Minibinder mutants against a Bacteroidota/Chlorobiota group HTH hxlR-type domain-containing protein

Target sequence: MNKYQLNGAIYYCPVDLTLSVIGGRWQGLVIWTLRNEAKRFNEIKRSLVTINDKMLSQTLKKLVGQEILNRKSYNSIPPKVEYSLSERGKELLPVFELMQNWGEENNVEHSSR

Starting binder sequence: GLSDAEVDRLFDLLMQDDNRFYFYDFMEDDYPKEYQAYLAELRSGELSEDEAFKKFIRENADRVFEFLRKIGIPANQ

Predicted structure:
Amino acid sequence: MNKYQLNGAIYYCPVDLTLSVIGGRWQGLVIWTLRNEAKRFNEIKRSLVTINDKMLSQTLKKLVGQEILNRKSYNSIPPKVEYSLSERGKELLPVFELMQNWGEENNVEHSSR
Amino acid sequence: GLSDAEVDRLFDLLMQDDNRFYFYDFMEDDYPKEYQAYLAELRSGELSEDEAFKKFIRENADRVFEFLRKIGIPANQ
Repeated sequence: MNKYQLNGAIYYCPVDLTLSVIGGRWQGLVIWTLRNEAKRFNEIKRSLVTINDKMLSQTLKKLVGQEILNRKSYNSIPPKVEYSLSERGKELLPVFELMQNWGEENNVEHSSR
Repeated sequence: GLSDAEVDRLFDLLMQDDNRFYFYDFMEDDYPKEYQAYLAELRSGELSEDEAFKKFIRENADRVFEFLRKIGIPANQ
């Protein structure tokens, strides 16, 4: 039986390992909103409809800790922080594109009637 | 007004994790005039960065409590 390990946990199904990164309520949406450009905290928040500040803060901390996001500080006055996908995080984008296609084809508004 | 101890407590909370950077975004977006006054204070160089930030906290105490509430950090106010 193959073992797959990530972040101190053991998985026996690679899909389950992937879900540990993208399967939370907000992790996947944060990754997706960063697909084209780096963004500051409030820019990410404005891109998501219902996330509150506490949940976004916790989600960003988790994804940076998993090396899915990069955090970059700027030496402006005052200093600012932006988040972007790491190279590892960018490898998830084809997965999200397939998820998006399925969602577009499998919702009530997509019905051909 | 806030006591020096209360200002120091808020300062410590805002300096945890990335709270300070989120607070700057909040102030820039929601309270731009107050944010610009803070930037002018920093550029003047008359106060250290910490002193300028504590002055900013004191002058904007209600807004600091509003922000801490939004980010889920309990504070007495």

The site on this HTH hxlR-type protein was rich in basic residues, including Arg40, Lys45, Arg46, Lys61 and Arg71. Among them lay the target's helical residues Phe41, Asn42, Asp53, Lys54 and Ser57, a loop carrying Ile77, Pro78 and Pro79, and the strand residues Lys80, Val81 and Tyr83. The 77-residue binder faced this surface with its second, third and fourth helices and a loop.

All structures and effects on binding described here were computed, not measured. Each mutant was made from the best binder so far, called the parent, and was compared with it.

1. The mutation p.Asp29Lys reversed a charge in the binder's second helix, where aspartate had formed a hydrogen bond with target Asn42 and a salt bridge with target Arg46. Computed binding fell sharply, and the starting design remained the parent. The mutant could not be placed reliably on the target, so its contacts were unknown. A lysine facing an arginine had probably replaced attraction with repulsion.

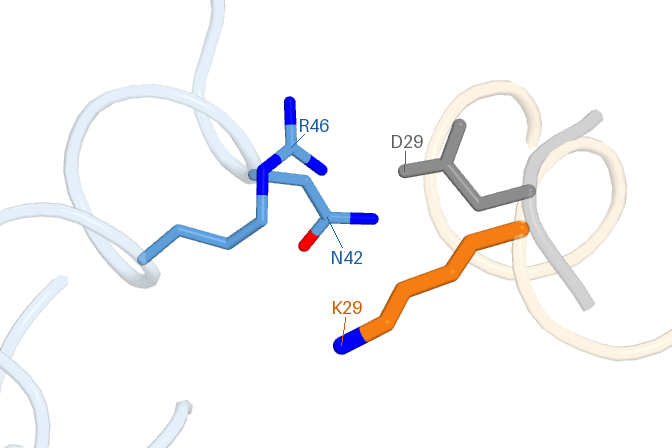
The binder's p.Asp29Lys mutation, with the old side chain in gray, the new one in orange, and target Asn42 and Arg46 in blue. The close-ups each come from a single predicted structure, whose polar contacts are dashed; the description keeps to bonds found in a majority of the models.

2. In the fourth helix, p.Ile71Met replaced an isoleucine that lay against target Phe41, Asp53 and Ser57. The modelled interaction got stronger, and this mutant became the parent. Methionine touched only target Asp53, so the contacts did not explain the gain. Its flexible, unbranched side chain may have suited the helix better than the beta-branched isoleucine.

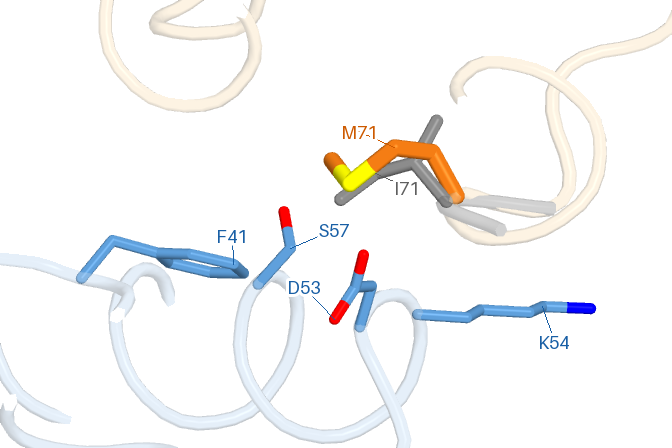
Binder p.Ile71Met beside target Phe41, Asp53, Lys54 and Ser57.

3. The mutation p.Asp25Glu lengthened an acidic side chain in the second helix by one methylene. The aspartate had paired with target Arg40, rested against target Asn42 and hydrogen-bonded to the target backbone at Phe41 and Asn42. Computed binding went up, and the mutation was carried forward with Met71. Glutamate kept the salt bridge and the bonds to the target backbone while packing against target Arg40 and Phe41. The extra reach probably let it satisfy these polar partners and still lay its carbon chain on the surface.

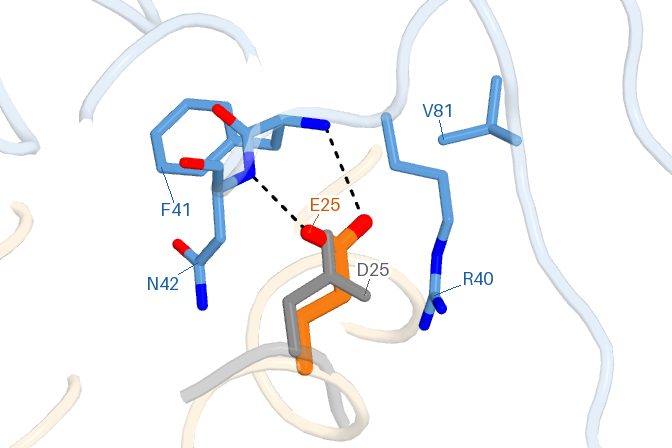
Target Arg40, Phe41, Asn42 and Val81 around the binder's p.Asp25Glu mutation.

4. With p.Glu25Gln, a neutral amide replaced the carboxylate that had engaged target Arg40 and the backbone of target Phe41 and Asn42. The change was expected to hurt binding badly and was not kept. Glutamine still hydrogen-bonded to that backbone and touched target Arg40 and Asn42, but the salt bridge was gone. Because the two side chains were so close in size, the comparison pointed to the negative charge as the important feature.

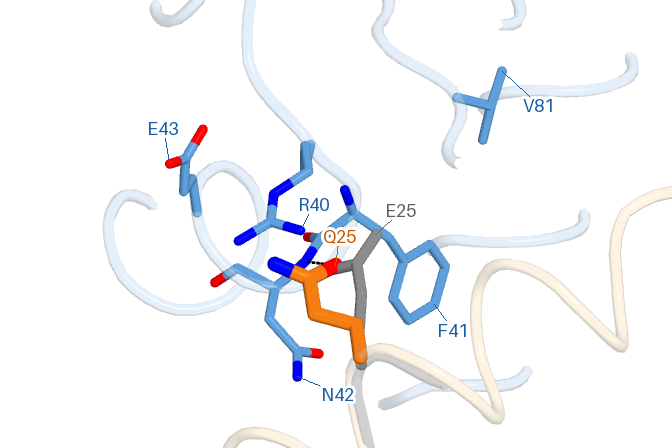
Binder p.Glu25Gln with target Arg40, Phe41, Asn42, Glu43 and Val81.

5. This mutant combined p.Phe21Leu, p.Glu25Gln and p.Lys70Val. In the parent, Phe21 of the second helix lay across target Pro79, Lys80 and Val81, and Glu25 paired with target Arg40. Binder Lys70, in the fourth helix, touched target Asp53 and shared a backbone-to-backbone hydrogen bond with target Lys54. The modelled interaction became much weaker, and the parent stood. No dependable bound arrangement emerged. Gln25 had been very costly alone and might have sufficed to explain this, leaving the other effects unresolved.

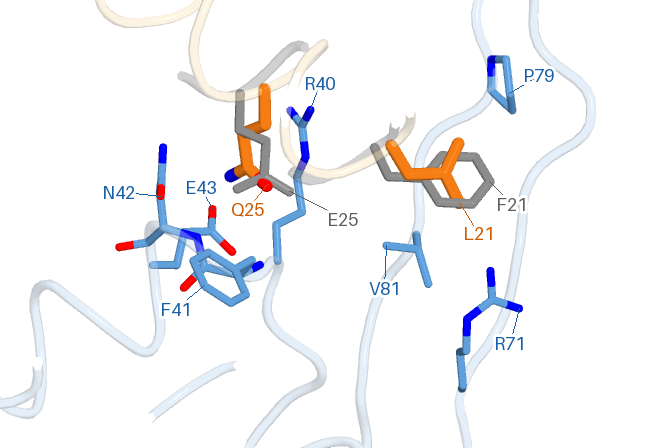
Binder p.Glu25Gln and p.Phe21Leu near target Arg40, Phe41, Asn42, Arg71, Pro79 and Val81.

6. The mutations p.Glu25Asp, p.Leu47Met and p.Lys70Leu came together. They altered, respectively, the partner of target Arg40, a loop residue with no lasting target contact, and the lysine beside target Asp53. Computed binding went down, so none was retained. Leu70 preserved the lysine's contacts, and Met47 stayed out of the interface. Asp25 held the salt bridge but lost the packing on target Phe41 and the hydrogen bonds to the target backbone. The shorter acid was the likeliest cause, given mutant 3, although the other mutations could have contributed.

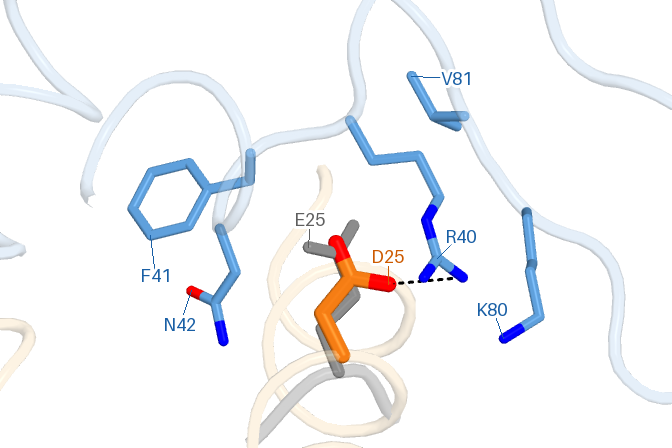
The p.Glu25Asp mutation facing target Arg40, Phe41, Asn42, Lys80 and Val81.

7. The mutation p.Phe21Asn put a small polar residue in place of the ring that covered target Pro79, Lys80 and Val81. This weakened the modelled interaction, and the parent kept phenylalanine. Asparagine reached only target Val81. Nearby, binder Tyr22 stopped packing against target Tyr83, and binder Tyr24 lost target Pro79. A short side chain seemed unable to span this patch or to keep its neighbours seated.

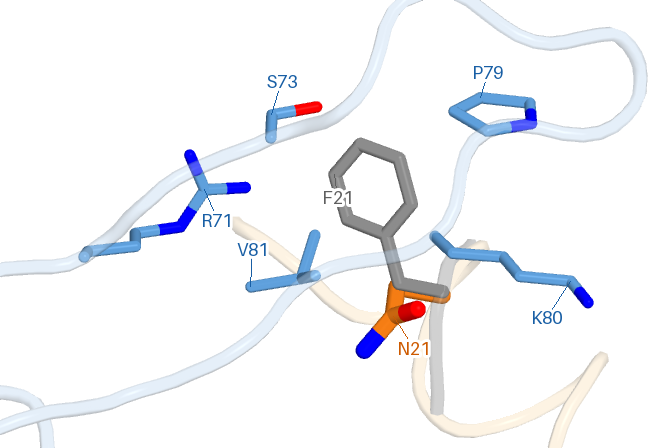
Binder p.Phe21Asn with target Arg71, Ser73, Pro79, Lys80 and Val81.

8. Three helices changed at once with p.Phe21Tyr, p.Leu42Ala and p.Met71Tyr. The parent's Phe21 had covered target Pro79 through Val81, its third-helix Leu42 had touched target Ile77, and its Met71 had met target Asp53. A large drop in computed binding followed, and the set was discarded. Tyr21 kept the ring's contacts, while Ala42 only grazed target Ile77. Tyr71 packed against target Phe41 and Asp53 and hydrogen-bonded to the latter, which also gained a salbridge-forming partner in binder Lys70. Lost hydrophobic packing at binder position 42 or extra bulk at 71 may have outweighed the new contacts, but neither was tested alone.

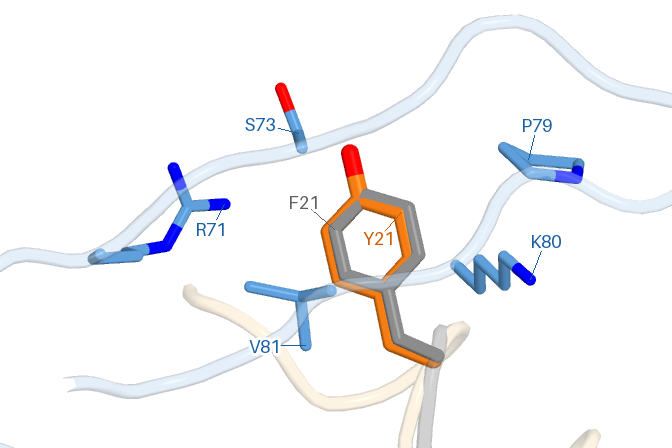
Target Arg71, Ser73, Pro79, Lys80 and Val81 beside binder p.Phe21Tyr.

9. The mutation p.Lys70Arg exchanged one basic residue for another where the binder touched target Asp53 and bonded to the backbone of target Lys54. Computed binding was essentially unchanged, and lysine stayed. Arginine preserved both contacts, although its charge lay near that of target Lys45. A hydrogen bond between backbones required no particular side chain, which probably explained the tolerance.

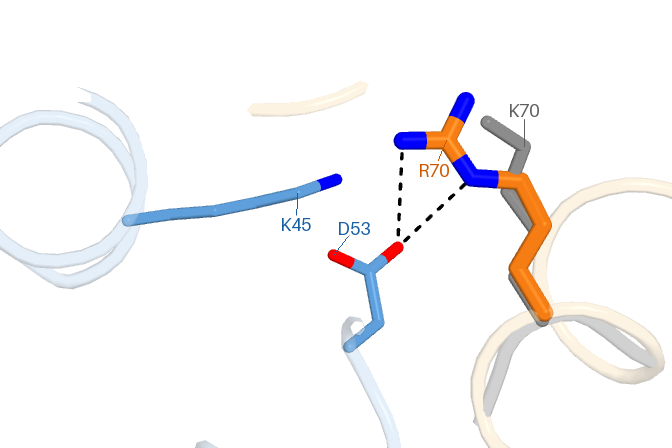
Binder p.Lys70Arg with target Lys45 and Asp53.

10. With p.Phe21Asp, a short acid replaced the ring resting on target Pro79, Lys80 and Val81. The modelled interaction got far weaker, and the mutant was set aside. Aspartate formed a salt bridge with target Arg71 but, of the old partners, retained only Val81. Target Tyr83 lost its hydrogen bond with binder Asp18 and its packing with binder Tyr22, and binder Tyr24 came away from target Pro79. The new charge pair apparently could not repay this wider disruption.

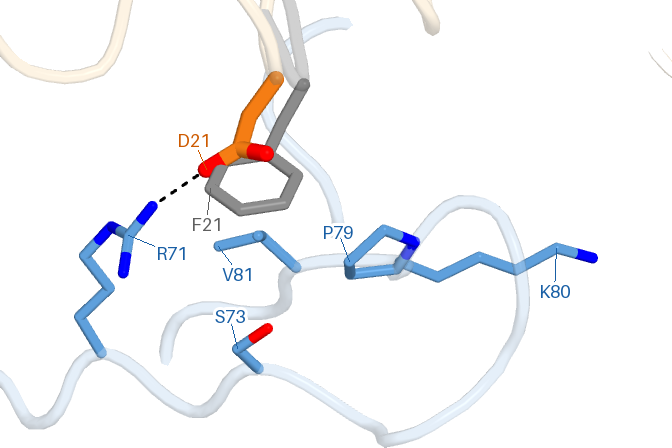
The p.Phe21Asp mutation among target Arg71, Ser73, Pro79, Lys80 and Val81.

11. This mutant carried p.Tyr22Val, p.Asp29Asn and p.Leu39Phe. Binder Tyr22, in the second helix, had packed against target Phe41, Ser57 and Tyr83 and hydrogen-bonded to that tyrosine. Asp29 had engaged target Asn42 and Arg46, and Leu39 of the third helix had touched target Pro78. Together they were expected to hurt binding and were not adopted. Val22 reached only target Phe41, and Asn29 lost the salt bridge and hardly met target Asn42. Phe39 spread over target Ile77, Pro78 and Pro79, and binder Asp18 gained contact with target Val81. The losses in the second helix plausibly outweighed these additions.

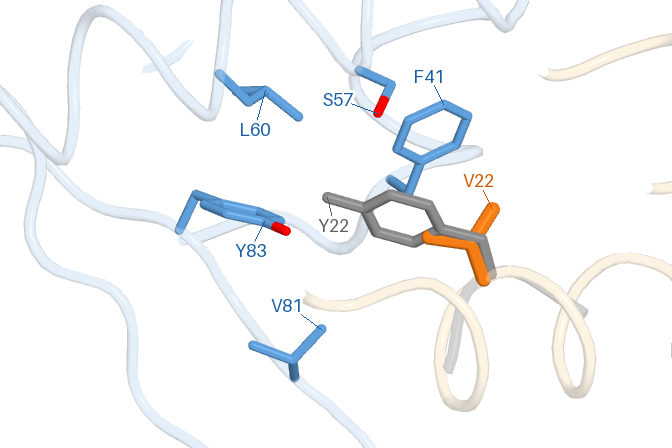
Binder p.Tyr22Val with target Phe41, Ser57, Leu60, Val81 and Tyr83.

12. The mutation p.Phe21Glu placed a longer acid where phenylalanine had lain over target Pro79, Lys80 and Val81. Computed binding held about level, and the parent was retained. Glutamate packed against the same residues. Binder Arg20 gained contact with target Pro79, while binder Tyr22 lost target Ser57 and binder Tyr35 lost target Pro78. Set beside asparagine and aspartate, this suggested that reach across the patch mattered more than an aromatic ring.

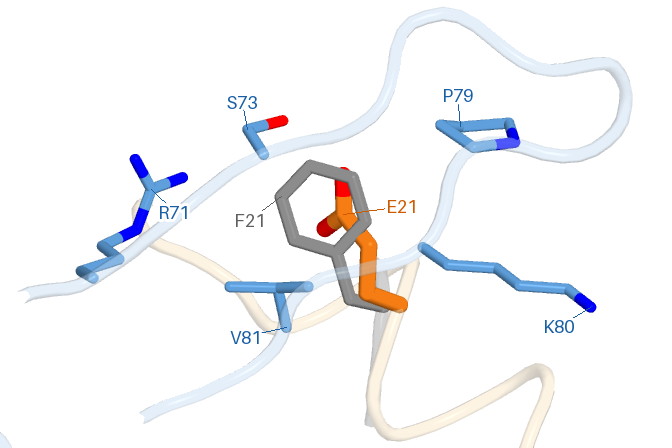
Binder p.Phe21Glu next to target Arg71, Ser73, Pro79, Lys80 and Val81.

13. In p.Glu25Thr, a short, branched, neutral residue replaced the glutamate that paired with target Arg40 and bonded to the backbone of target Phe41 and Asn42. Computed binding went down steeply, so glutamate stayed. Threonine touched target Arg40 and Asn42 and bonded to the latter through its own backbone. It appeared to lack both the charge for the salt bridge and the length to reach the target backbone.

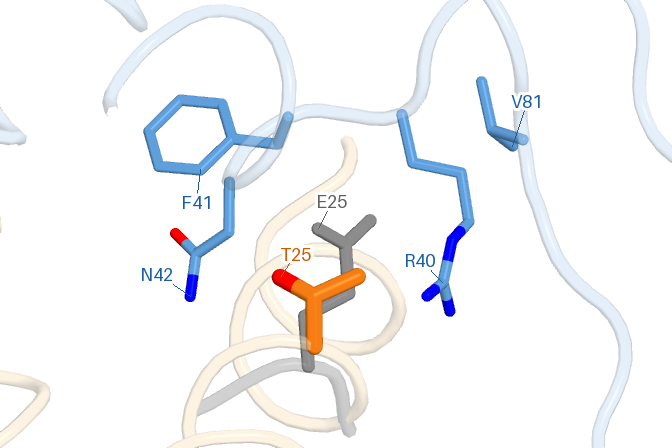
Target Arg40, Phe41, Asn42 and Val81 with binder p.Glu25Thr.

14. The mutation p.Lys70Gly removed the side chain that leaned on target Asp53, at a residue whose backbone bonded to target Lys54. The modelled interaction was about as strong as before, and the parent did not change. Glycine gave up the packing but kept the backbone hydrogen bond. As with arginine, the result implied that the lysine side chain contributed little overall.

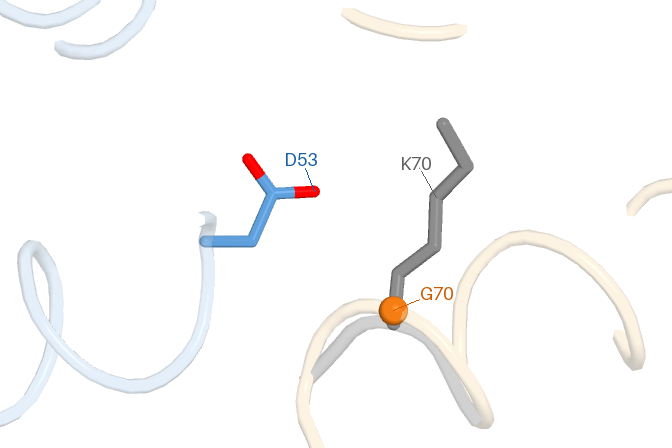
Binder p.Lys70Gly beside target Asp53.

15. The charge reversal p.Asp29Lys was repeated, now in the parent carrying Glu25 and Met71, where aspartate still engaged target Asn42 and Arg46. Computed binding declined, and the mutation was dropped. Lysine merely brushed target Asn42, with neither the hydrogen bond nor the salt bridge. The penalty was smaller than in mutant 1, perhaps because the rest of this interface held the binder in place better.

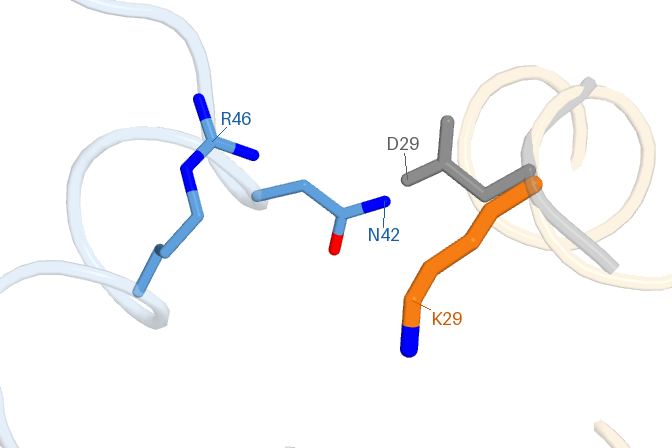
The p.Asp29Lys mutation opposite target Asn42 and Arg46.

16. The mutations p.Tyr24Arg, p.Glu25Ile and p.Leu39Pro were combined. Binder Tyr24, in the second helix, had covered target Pro78 and Pro79, Glu25 had engaged target Arg40, Phe41 and Asn42, and Leu39 had rested on target Pro78. The combination was expected to hurt binding severely and was rejected. Its position on the target was too uncertain for contacts to be read. Loss of the acid, added positive charge near a basic surface and a proline within a helix were all plausible causes.

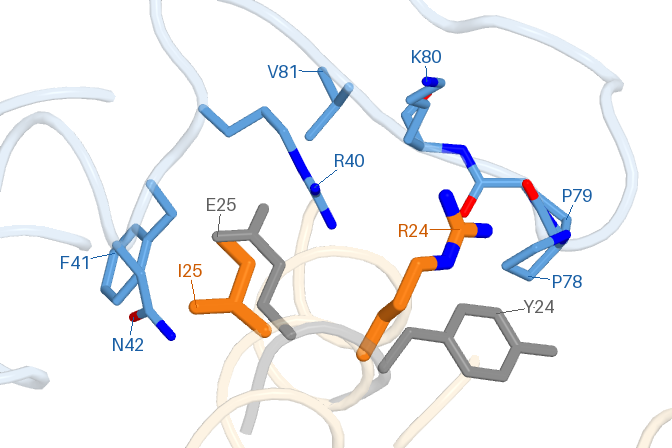
Binder p.Glu25Ile and p.Tyr24Arg, laid onto the parent's pose, with target Arg40, Phe41, Asn42 and Pro78 through Val81.

17. This mutant carried p.Leu39Val, p.Glu51Ala and p.Phe53Leu. Binder Leu39 had touched target Pro78, whereas Glu51 and Phe53, in the binder's fourth helix, had made no persistent target contact. The set was expected to help binding and became the new parent. Val39 only skimmed target Ile77 and Pro78, and Ala51 and Leu53 remained outside the interface. Binder Arg43 gained packing on target Ile77, while binder Tyr24 lost target Pro79. The helices may have settled differently against the target loop, but the contacts gave no clear explanation, and no single mutation could be credited.

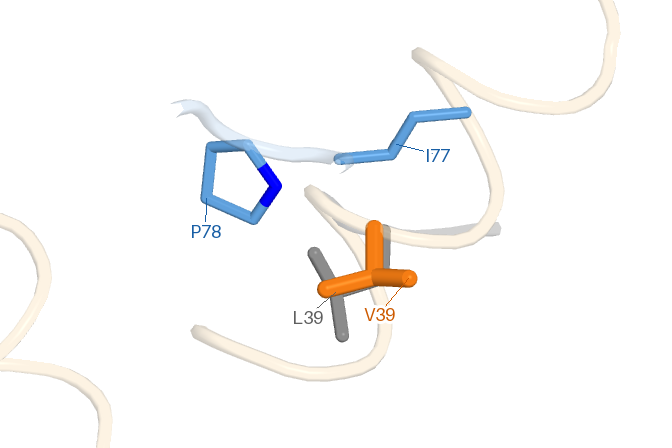
Binder p.Leu39Val near target Ile77 and Pro78.

18. The mutation p.Asp29Glu lengthened the acid that bonded to target Asn42 and paired with target Arg46. It made no appreciable difference to computed binding, and aspartate was kept. Glutamate formed both interactions, and binder Lys70 regained a backbone hydrogen bond with target Lys54 that this parent lacked. Unlike binder position 25, this position seemed to accept either length of acid equally well.

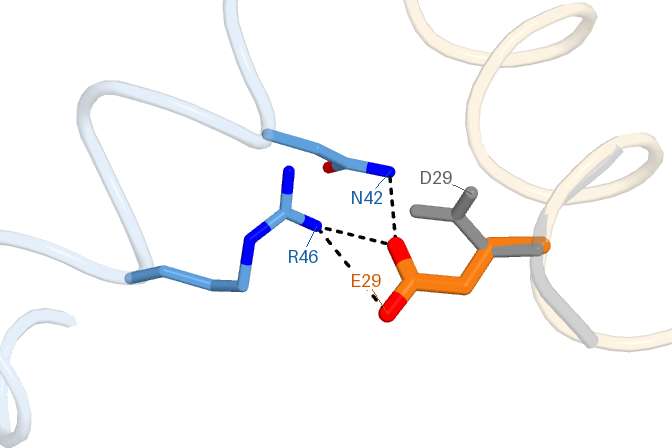
Target Asn42 and Arg46 beside binder p.Asp29Glu.

19. The second helix received p.Phe26Ser, p.Glu28Arg and p.Asp29Gly. Phe26 had made only glancing contact with target Asn42, Glu28 had formed a salt bridge with target Arg40, and Asp29 had engaged target Asn42 and Arg46. The modelled interaction got weaker, and the parent stood. Ser26 remained marginal, Arg28 brought positive charge close to target Arg40, and Gly29 had no stable partner. Binder Lys70 no longer sat near target Lys45. Losing the acidic partners of the target arginines was the probable cause, though the individual effects were not separated.

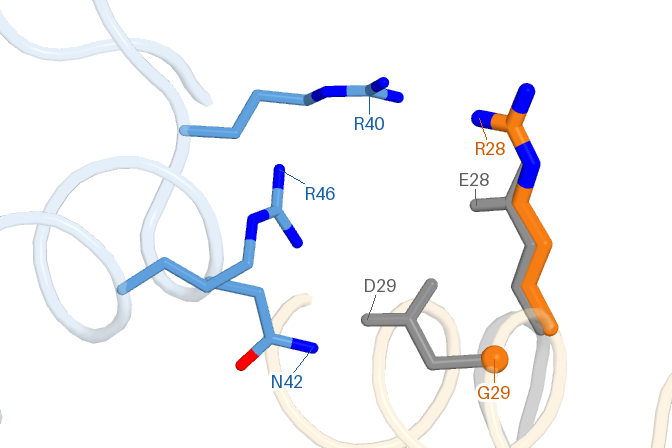
Binder p.Glu28Arg and p.Asp29Gly with target Arg40, Asn42 and Arg46.

The best design overall was mutant 17, which differed from the start by p.Asp25Glu, p.Leu39Val, p.Glu51Ala, p.Phe53Leu and p.Ile71Met. Its modelled interaction was far stronger than that of the starting binder, and its interface was predicted with confidence.

Final binder sequence: GLSDAEVDRLFDLLMQDDNRFYFYEFMEDDYPKEYQAYVAELRSGELSEDAALKKFIRENADRVFEFLRKMGIPANQ

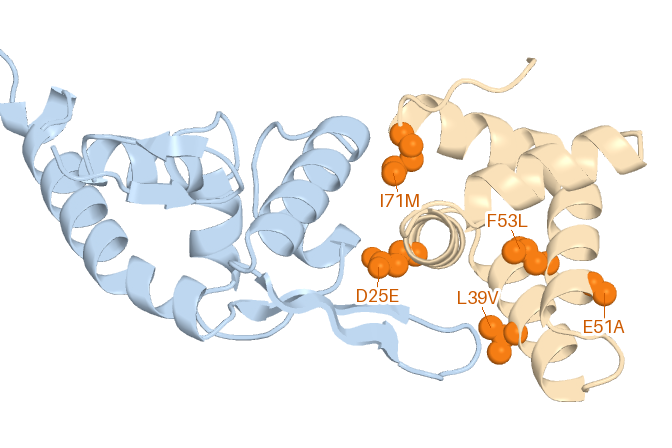
The whole final complex, with the target in pale blue, the binder in pale orange, and side chains that differ from the start as orange spheres.

The predictions favored a binder that met this basic site with well-placed acids. The clearest preference was for glutamate at binder position 25, which had the charge for target Arg40 and the length to pack against target Phe41 while bonding to the target backbone. Binder position 29 favored either acid opposite target Asn42 and Arg46. The binder's Asp17, Asp18 and Glu28 paired with target Lys61, Arg71 and Arg40, respectively, although none was mutated alone.

For packing, the predictions favored a side chain at binder position 21 long enough to span target Pro79 through Val81, as phenylalanine and glutamate both did, and methionine over isoleucine at position 71. The final model also placed binder Tyr22 against target Phe41, Ser57 and Tyr83, and binder Tyr24, Tyr35, Tyr38, Leu42 and Arg43 around target Ile77 and Pro78, though their separate contributions were untested. Binder position 70 tolerated both arginine and glycine. The changes to avoid, by these predictions, were a neutral residue at binder position 25, a positive charge at 29 and possibly 28, and a short polar side chain at 21.